Designing an antibody Fv against ribonuclease VapC

One arginine stood out in this site on ribonuclease VapC: it projected from a helix and formed salt bridges with both chains of the starting antibody. Every structure and outcome described here came from computational prediction, and none from experiment.

Target sequence: MFLLDTNVISELRRPDKAHRNVAAWASSIPAASFFISVISILEIELGARLIERKDTTQGAILRAWIDNHILARFEDRILAIDTAVAQRCAQLHVPNPRAERDALIAATAFVHGLTIVTRNVGDFEPIGVPLLNPWGDA

Starting design: VH: EVQLVQSGAEVKKPGASVKVSCKASGYISNYLLTHWVRQAPGQGLEWIGGIRPLLGSTVYRRKFQGRVTMTADTSTSTVYMELSSLRSEDTAVYYCARPEKSRDIAVWGQGTLVTVSS VL: DVQVTQSPSSLSASVGDRVTITCRSSQSVYHYLFGNLFSWYLHKPGKAPQLLIYEASNRASGVPDRFSGSGSGTDFTLTISSLQPEDFATYYCMQQSVTENTFGQGTKVEIK

In silico complex, binder last:
């Protein structure tokens, strides 16, 4: 069971453009095994809203992807920040504060027993959560 | 449990507009799309578009772009679809519908007949 | 602009018959994150449509096991293994693309 970081979700948005290794890995996993954090929803929504202000046509494409695909297909696999996740996240900031969103994603993975899938393994490696980088030499 | 209740049948003249309402009973997630689908007499189902009520964001089928406007009132759990510049070909039963969990469109309103006639 | 072609447009059948309905999409509906973005609906006059199959092969809640979906990519099939009196209806496939949802033209299943 995998918790997909935002960069993996973004890489796989356009199947014909996806990095070969990421696509091969994703094809080997049942889609039902993929989970995402509500933090990734925040990041995707923010990105879409920024583009909508600059480019209405591109913004509409991203809006449809969020509304028709991400939200509709991940509804029960979007993991919220509940009390358990919040308490675990607080532990990750002591003694050394972490990047806020990364800590929330890592805490979500810890609470739910998930492996984080990300390009940015260095951002999570000090935290000690199980990691997978589908782009590279993992 | 969620039920979708739509406004009543309407008769309109060509060139007019129609606004159909869809009210959810029970708790509904306002961040998911509420879809609109129509069926003209003797025709198949046709997806029109959808609205995410919380943020008011919309996606419209290209055919309807410029003639359809969807809005939402989250305080009353109601979404609206307005179709302008009506033609006889717009005579149809109009449905609102929404997904249930990770499934595709599963919960449907009862339908609203819109008749466009001279 | 994804096109969905459903066949046949109508068929006549008897109770107990095996019925097969096909849909073809002009583009692959497979997505690494979502699987096959394809569903099947049943629609009777005077009633709202009913979801039968989602993600190509999963039966919706309360749908009898005589209904099955199969296929991947561009070609999809709904099978009714033993037609029942309540199954006489119009059937639609639907595919979900990035920007639009598209129904097939429908297949009317009539009593022979």
């Amino acid at each position: 069971m995998f918790l997909l970081d935002t960069n993996v979700i973004s890489e796989l948005r356009r199947p014909d453009k996806a990095h070969r290794n990421v696509a091969a890995w994703a094809s080997s996993i049942p889609a039902a095994s993929f989970f995402i954090s509500v933090i990734s929803i925040l990041e995707i929504e923010l990105g879409a809203r920024l583009i909508e202000r600059k480019d209405t046509t591109q913004g509409a494409i991203l809006r449809a992807w969020i509304d028709n695909h991400i939200l509709a297909r991940f509804e029960d696999r979007i993991l919220a920040i509940d009390t358990a996740v919040a308490q675990r996240c607080a532990q990750l900031h002591v003694p050394n504060p972490r990047a806020e969103r990364d800590a929330l994603i890592a805490a979500t993975a810890f609470v739910h027993g998930l492996t984080i899938v990300t390009r940015n393994v260095g951002d999570f490696e000090p935290i000690g959560v199980p990691l997978l980088n589908p782009w590279g030499d993992a | 449990e969620v039920q979708l209740v739509q406004s009543g049948a309407e008769v309109k003249k060509p060139g007019a507009s129609v606004k159909v309402s869809c009210k959810a009973s029970g708790y509904i997630s306002n961040y998911l799309l509420t879809h609109w689908v129509r069926q003209a007499p003797g025709q198949g189902l046709e997806w029109i578009g959808g609205i995410r009520p919380l943020l008011g964001s919309t996606v419209y089928r290209r055919k309807f772009q410029g003639r359809v406007t969807m809005t939402a009132d989250t305080s009353t759990s109601t979404v609206y679809m307005e179709l302008s510049s009506l033609r006889s070909e717009d005579t149809a039963v109009y449905y609102c519908a929404r997904p249930e969990k990770s499934r595709d469109i599963a919960v449907w309103g009862q339908g609203t007949l819109v008749t466009v006639s001279s | 602009d994804v096109q969905v072609t459903q066949s046949p447009s109508s068929l006549s059948a008897s109770v107990g018959d095996r019925v097969t309905i096909t849909c073809r999409s002009s583009q692959s509906v497979y997505h690494y994150l979502f699987g096959n973005l394809f569903s099947w609906y049943l629609h009777k006059p005077g009633k709202a449509p009913q979801l039968l199959i989602y993600e190509a092969s999963n039966r919706a809640s309360g749908v009898p096991d005589r209904f099955s979906g199969s296929g991947s990519g561009t070609d999809f099939t709904l099978t009714i293994s033993s037609l029942q009196p309540e199954d006489f209806a119009t059937y639609y496939c639907m595919q979900q693309s990035v920007t639009e949802n598209t129904f097939g033209q429908g297949t009317k299943v009539e009593i022979k």

Residues were numbered sequentially along each chain, not by an antibody convention. The arginine, target R73, paired with heavy-chain D104 and light-chain E55. Heavy-chain loops and light-chain CDR-L3 covered the target's helical stretch from I61 to E75, while CDR-L1 also reached a patch around target L12, P15 and A26. Each trial mutated the best design so far, called the incumbent, and was compared with it.

1. Heavy-chain Y31->F and I105->L were scored together, and the verdict was a predicted gain. In CDR-H1, Y31 had rested against target L71, whereas phenylalanine, lacking the hydroxyl, lay against target E75. Position 105 in CDR-H3 made no consistent target contact with either side chain. Light-chain Q96 also gained a hydrogen bond to target N68. Neither mutation could be credited alone, and both were carried forward.

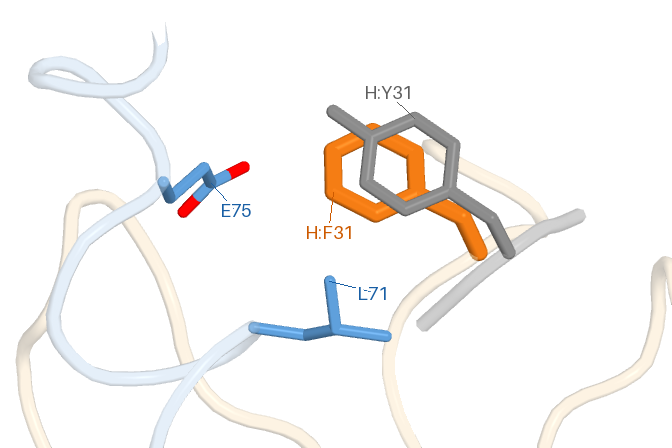
Heavy-chain Y31->F beside target L71 and E75, with the old side chain gray, the new one orange and target residues blue. Throughout, dashed lines are the polar contacts of just the one model drawn; the text follows the consensus of the predictions, so the two can differ.

2. Judged against the incumbent, the light-chain Y32->P variant had a firmer predicted hold on the target. This CDR-L1 tyrosine had touched target L12, P15, A23, A26 and S27. Proline kept all but S27, which now formed a hydrogen bond with light-chain Y30, while light-chain L33 exchanged target F74 for L4. A compact, rigid ring plausibly suited this largely nonpolar patch and helped position its neighbours. The mutation was kept.

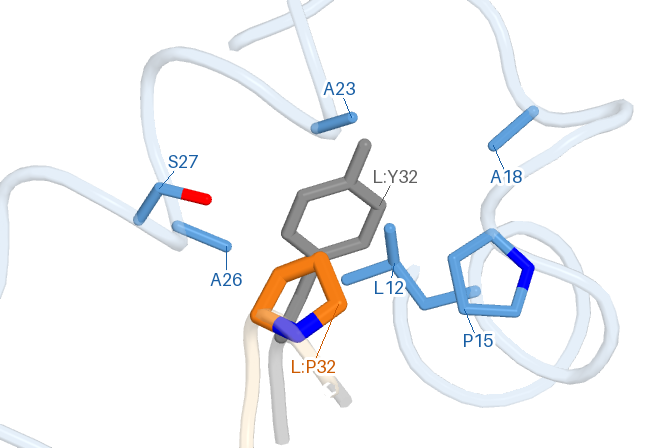
Light-chain Y32->P with target L12, P15, A23, A26 and S27.

3. The binder with light-chain P32->H and Q96->S was predicted to underperform the incumbent by a wide margin. Histidine added a hydrogen bond to target S27 but left A26. In CDR-L3, Q96 had hydrogen-bonded to target N68 and R73; the shorter serine made only a backbone bond to R73. The salt bridge from light-chain E55 to target R73 also disappeared. A thinner polar network may have contributed, but this trial could not separate the two mutations, and neither was kept.

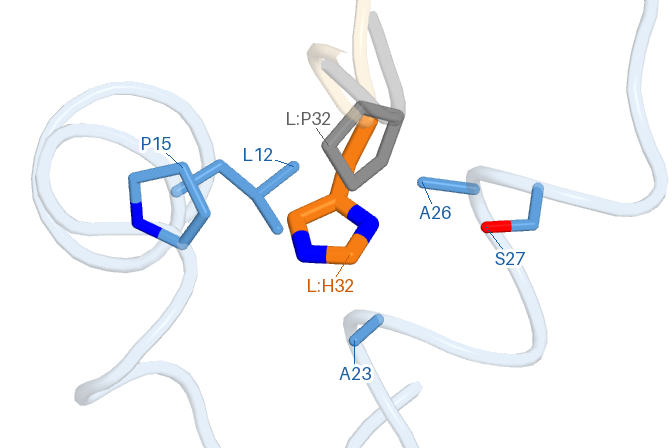
Light-chain P32->H with target L12, P15, A23, A26 and S27.

4. For heavy-chain R52->N, the computed result was tighter binding. The CDR-H2 arginine had formed a salt bridge with target D67 and touched L71, but its positive charge sat close to target R63. Neutral asparagine held D67 through a hydrogen bond, probably relieving that repulsion. New hydrogen bonds also linked heavy-chain S29 and the K101 backbone to target E75, and heavy-chain S102 to the backbone of target R73. This variant became the incumbent.

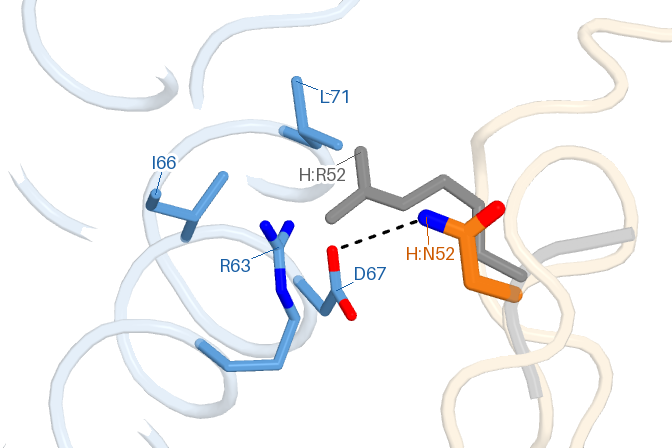
Heavy-chain R52->N near target R63, D67 and L71.

5. Heavy-chain N52->K was scored, and the verdict was a large predicted loss. Lysine replaced the hydrogen bond to target D67 with a salt bridge, but returned a positive charge to the neighbourhood of target R63. Heavy-chain S29 also lost its bond to target E75. Since both arginine and lysine fared worse than asparagine, the salt bridge apparently could not repay the nearby repulsion. Asparagine stayed.

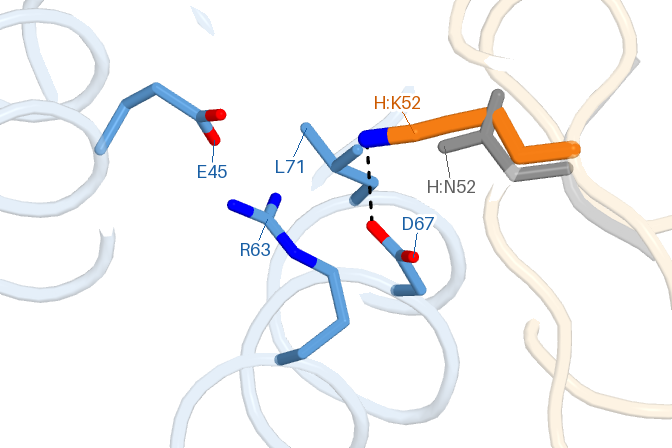
Heavy-chain N52->K near target E45, R63, D67 and L71.

6. Against the incumbent, the heavy-chain S57->K variant had a looser modelled hold. This CDR-H2 serine had lain against target R63 while hydrogen-bonding to D67. Lysine still touched R63 but lost the bond. The short hydroxyl side chain seemed better placed to reach the aspartate than a long, flexible cation, and serine was retained.

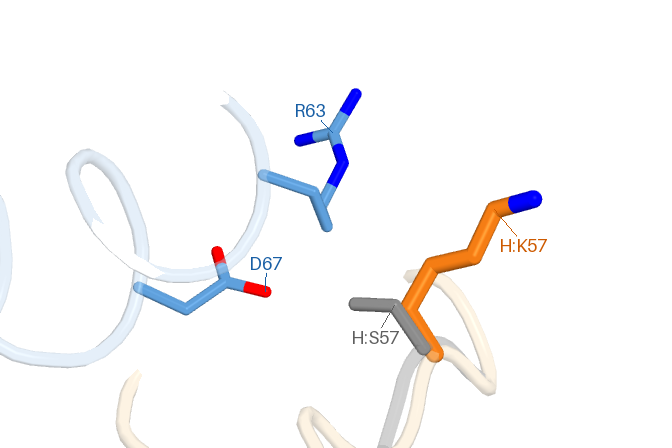
Heavy-chain S57->K beside target R63 and D67.

7. The binder with light-chain P32->Y was expected to bind less well than the incumbent. Restoring tyrosine recovered contacts with target A23 and S27, but light-chain Y30 lost its hydrogen bond to S27, and light-chain L33 moved from target L4 to I9 and F74. The larger residue touched more of the target itself, yet apparently left the loop less well arranged. This agreed with trial 2, and proline stayed.

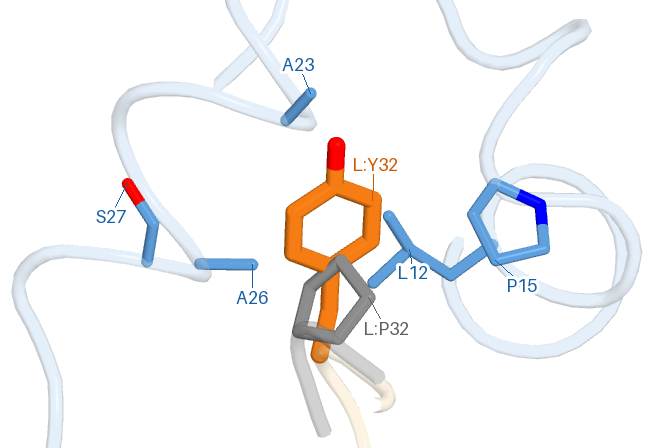
Light-chain P32->Y with target L12, P15, A23, A26 and S27.

8. For heavy-chain S29->H with E100->R, the computation gave weaker binding. Histidine in CDR-H1 preserved serine's hydrogen bond to target E75 and added packing against it. Position 100 in CDR-H3 only grazed E75 with either charge, so the arginine gained no salt bridge. Light-chain L33 lost target L4, but the contacts at the mutated positions did not explain the result. Both mutations were dropped.

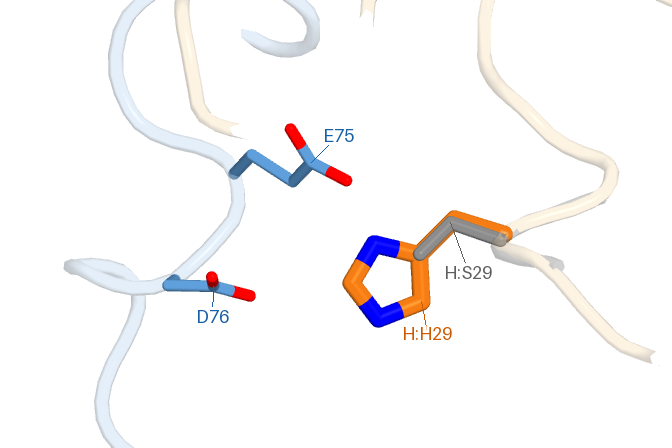
Heavy-chain S29->H near target E75 and D76.

9. Light-chain P32->N was scored, with a predicted loss as the verdict. Asparagine formed hydrogen bonds to target S27 and the A23 backbone, but gave up proline's contact with target P15. Light-chain Y30 again lost target S27, and light-chain L33 lost target L4. Polar groups must shed water to bond at an interface, so the new bonds may have offered too little to replace proline's fit. The incumbent stood.

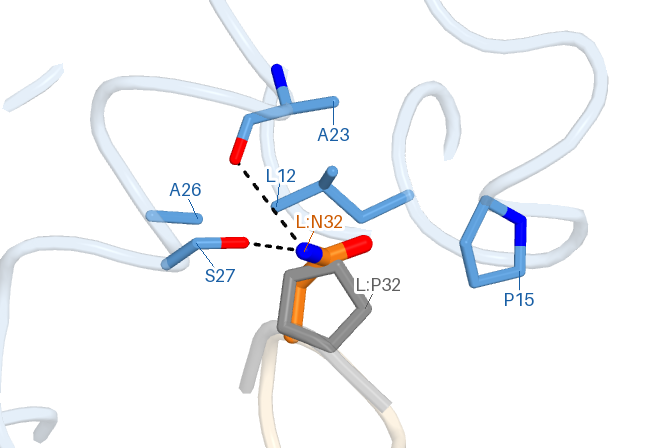
Light-chain P32->N with target L12, P15, A23, A26 and S27.

10. Judged against the incumbent, the variant with light-chain F34->D and N101->Y had a far looser predicted hold. The CDR-L1 phenylalanine had nestled against target H69, R73 and F74. Aspartate made a hydrogen bond to H69 and a salt bridge to R73, but no longer reached F74. Position 101 in CDR-L3 merely brushed target N68 before and after, although light-chain Q96 and S97 each lost a hydrogen bond to it. Lost aromatic packing or a disturbed CDR-L3 could have been responsible, and neither mutation was adopted.

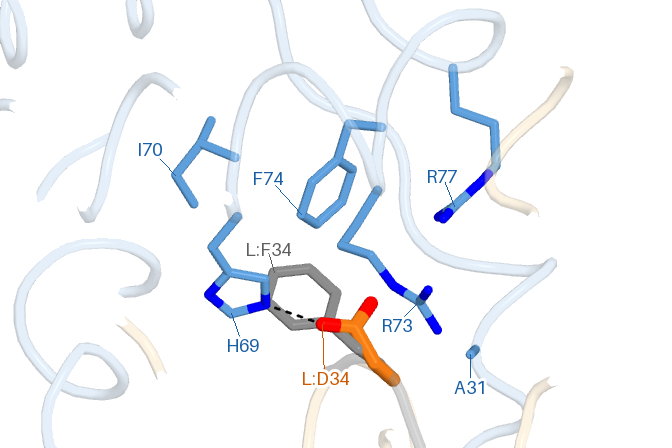
Light-chain F34->D among target H69, I70, R73 and F74.

11. The binder with heavy-chain D104->E and light-chain L37->R fell short of the incumbent in predicted binding. The longer acid in CDR-H3 kept the salt bridge to target R73. In CDR-L1, leucine had leaned on R73, whereas arginine lay against target H69 instead. Light-chain V98 lost its packing on that histidine. Replacing R73's nonpolar neighbour with a cation may have hurt, though the mutations were not tested separately. Both were discarded.

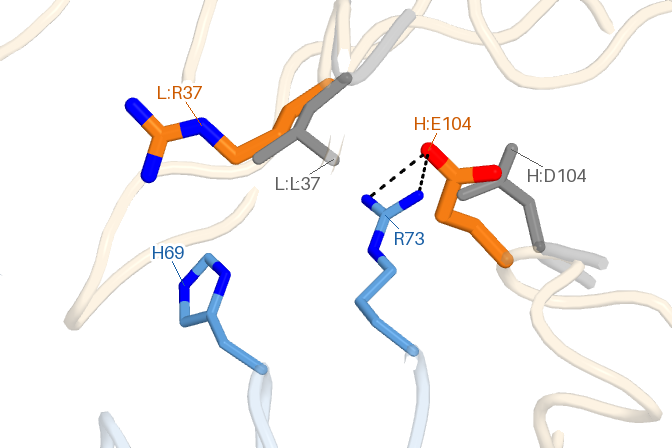
Light-chain L37->R and heavy-chain D104->E beside target H69 and R73.

12. Computed for light-chain P32->H alone, binding was weaker. Histidine hydrogen-bonded to target S27 and the P15 backbone and touched A23, but lost A26, while light-chain Y30 stopped packing against S27. As with asparagine, extra hydrogen bonds did not appear to compensate for losing proline, which was retained. The loss was milder than in trial 3, suggesting that light-chain Q96->S had added harm there, although the incumbent had since changed.

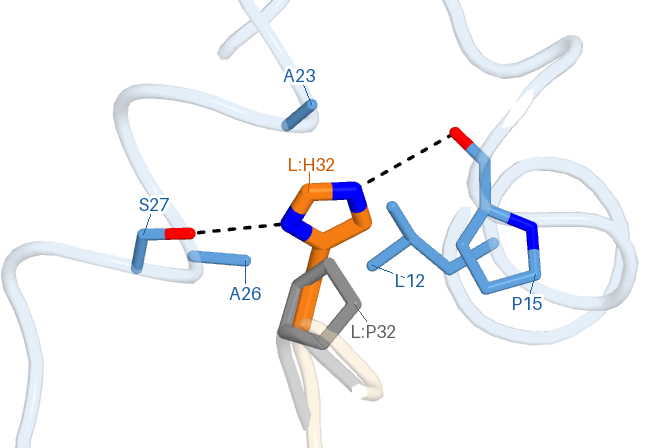
Light-chain P32->H beside target L12, P15, A23, A26 and S27.

13. Light-chain V98->Q was scored, and the predicted verdict was roughly neutral. This CDR-L3 valine had contacted target A64, W65 and H69. Glutamine kept the latter two and reached the backbone of target R13 with a hydrogen bond, while its own backbone lost a bond to target N68. Light-chain T99 took over the A64 contact. Gains and losses seemed to cancel, and valine stayed.

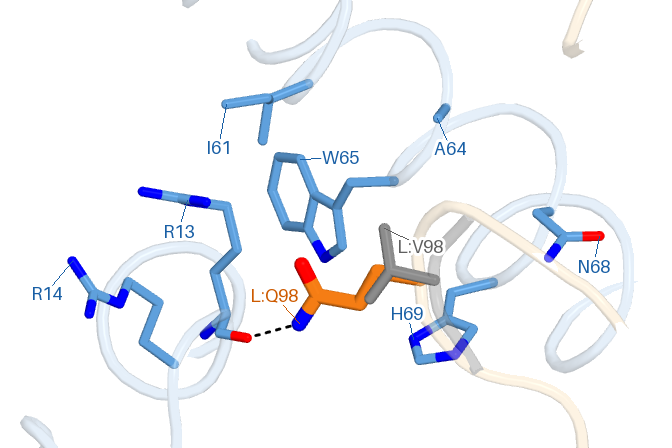
Light-chain V98->Q among target R13, A64, W65, N68 and H69.

14. Compared with the incumbent, the variant with light-chain P32->Y and Q96->S had a looser computed hold. Tyrosine again reached target A23 and S27, and the hydrogen bond from light-chain Y30 to S27 disappeared. Serine bonded to target R73 but lacked glutamine's contacts with N68. Tyrosine alone had given a comparable loss in trial 7, so the cost of Q96->S remained uncertain. Neither mutation was kept.

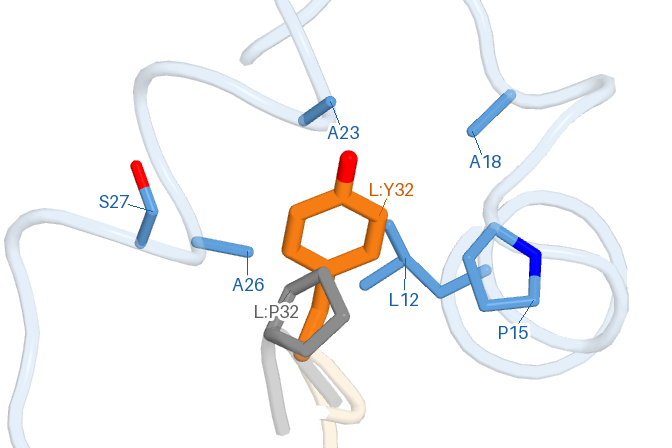
Light-chain P32->Y beside target L12, P15, A18, A23, A26 and S27.

The best design was the one from trial 4, carrying heavy-chain Y31->F, R52->N and I105->L with light-chain Y32->P. It was predicted to bind far better than the starting design, and its interface was modelled with confidence.

Final design: VH: EVQLVQSGAEVKKPGASVKVSCKASGYISNFLLTHWVRQAPGQGLEWIGGINPLLGSTVYRRKFQGRVTMTADTSTSTVYMELSSLRSEDTAVYYCARPEKSRDLAVWGQGTLVTVSS VL: DVQVTQSPSSLSASVGDRVTITCRSSQSVYHPLFGNLFSWYLHKPGKAPQLLIYEASNRASGVPDRFSGSGSGTDFTLTISSLQPEDFATYYCMQQSVTENTFGQGTKVEIK

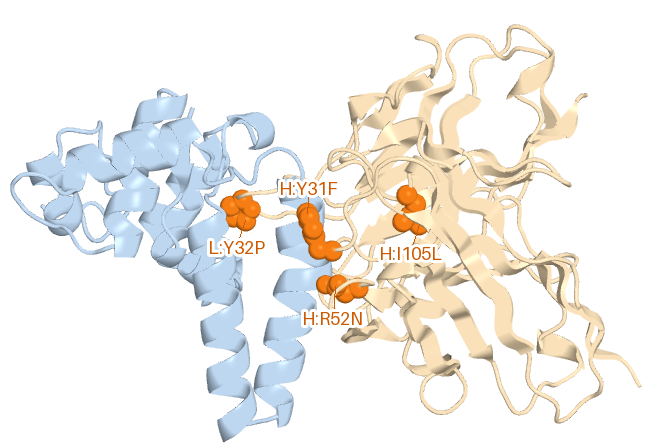
The final complex, with the target pale blue, the binder pale orange and side chains that differ from the start as orange spheres.

On the heavy chain, the predictions favored small, neutral hydrogen-bonding residues, N52 and S57, facing target D67, and disfavored positive charge at either position, close to target R63. Nonpolar heavy-chain F31 and L32 covered target L71, although F31 was never tested alone. Around target R73, the favored design kept two acids, heavy-chain D104 and light-chain E55, with nonpolar light-chain F34 and L37 alongside and light-chain Q96 bridging to target N68. Changes to that cluster were tried only in paired mutations.

At light-chain position 32, facing target L12, P15 and A26, the predictions preferred compact proline to tyrosine, histidine or asparagine, whereas light-chain position 98 accepted valine or glutamine. Overall, they argued against adding a hydrogen bond or salt bridge at the price of nonpolar fit or a nearby like charge.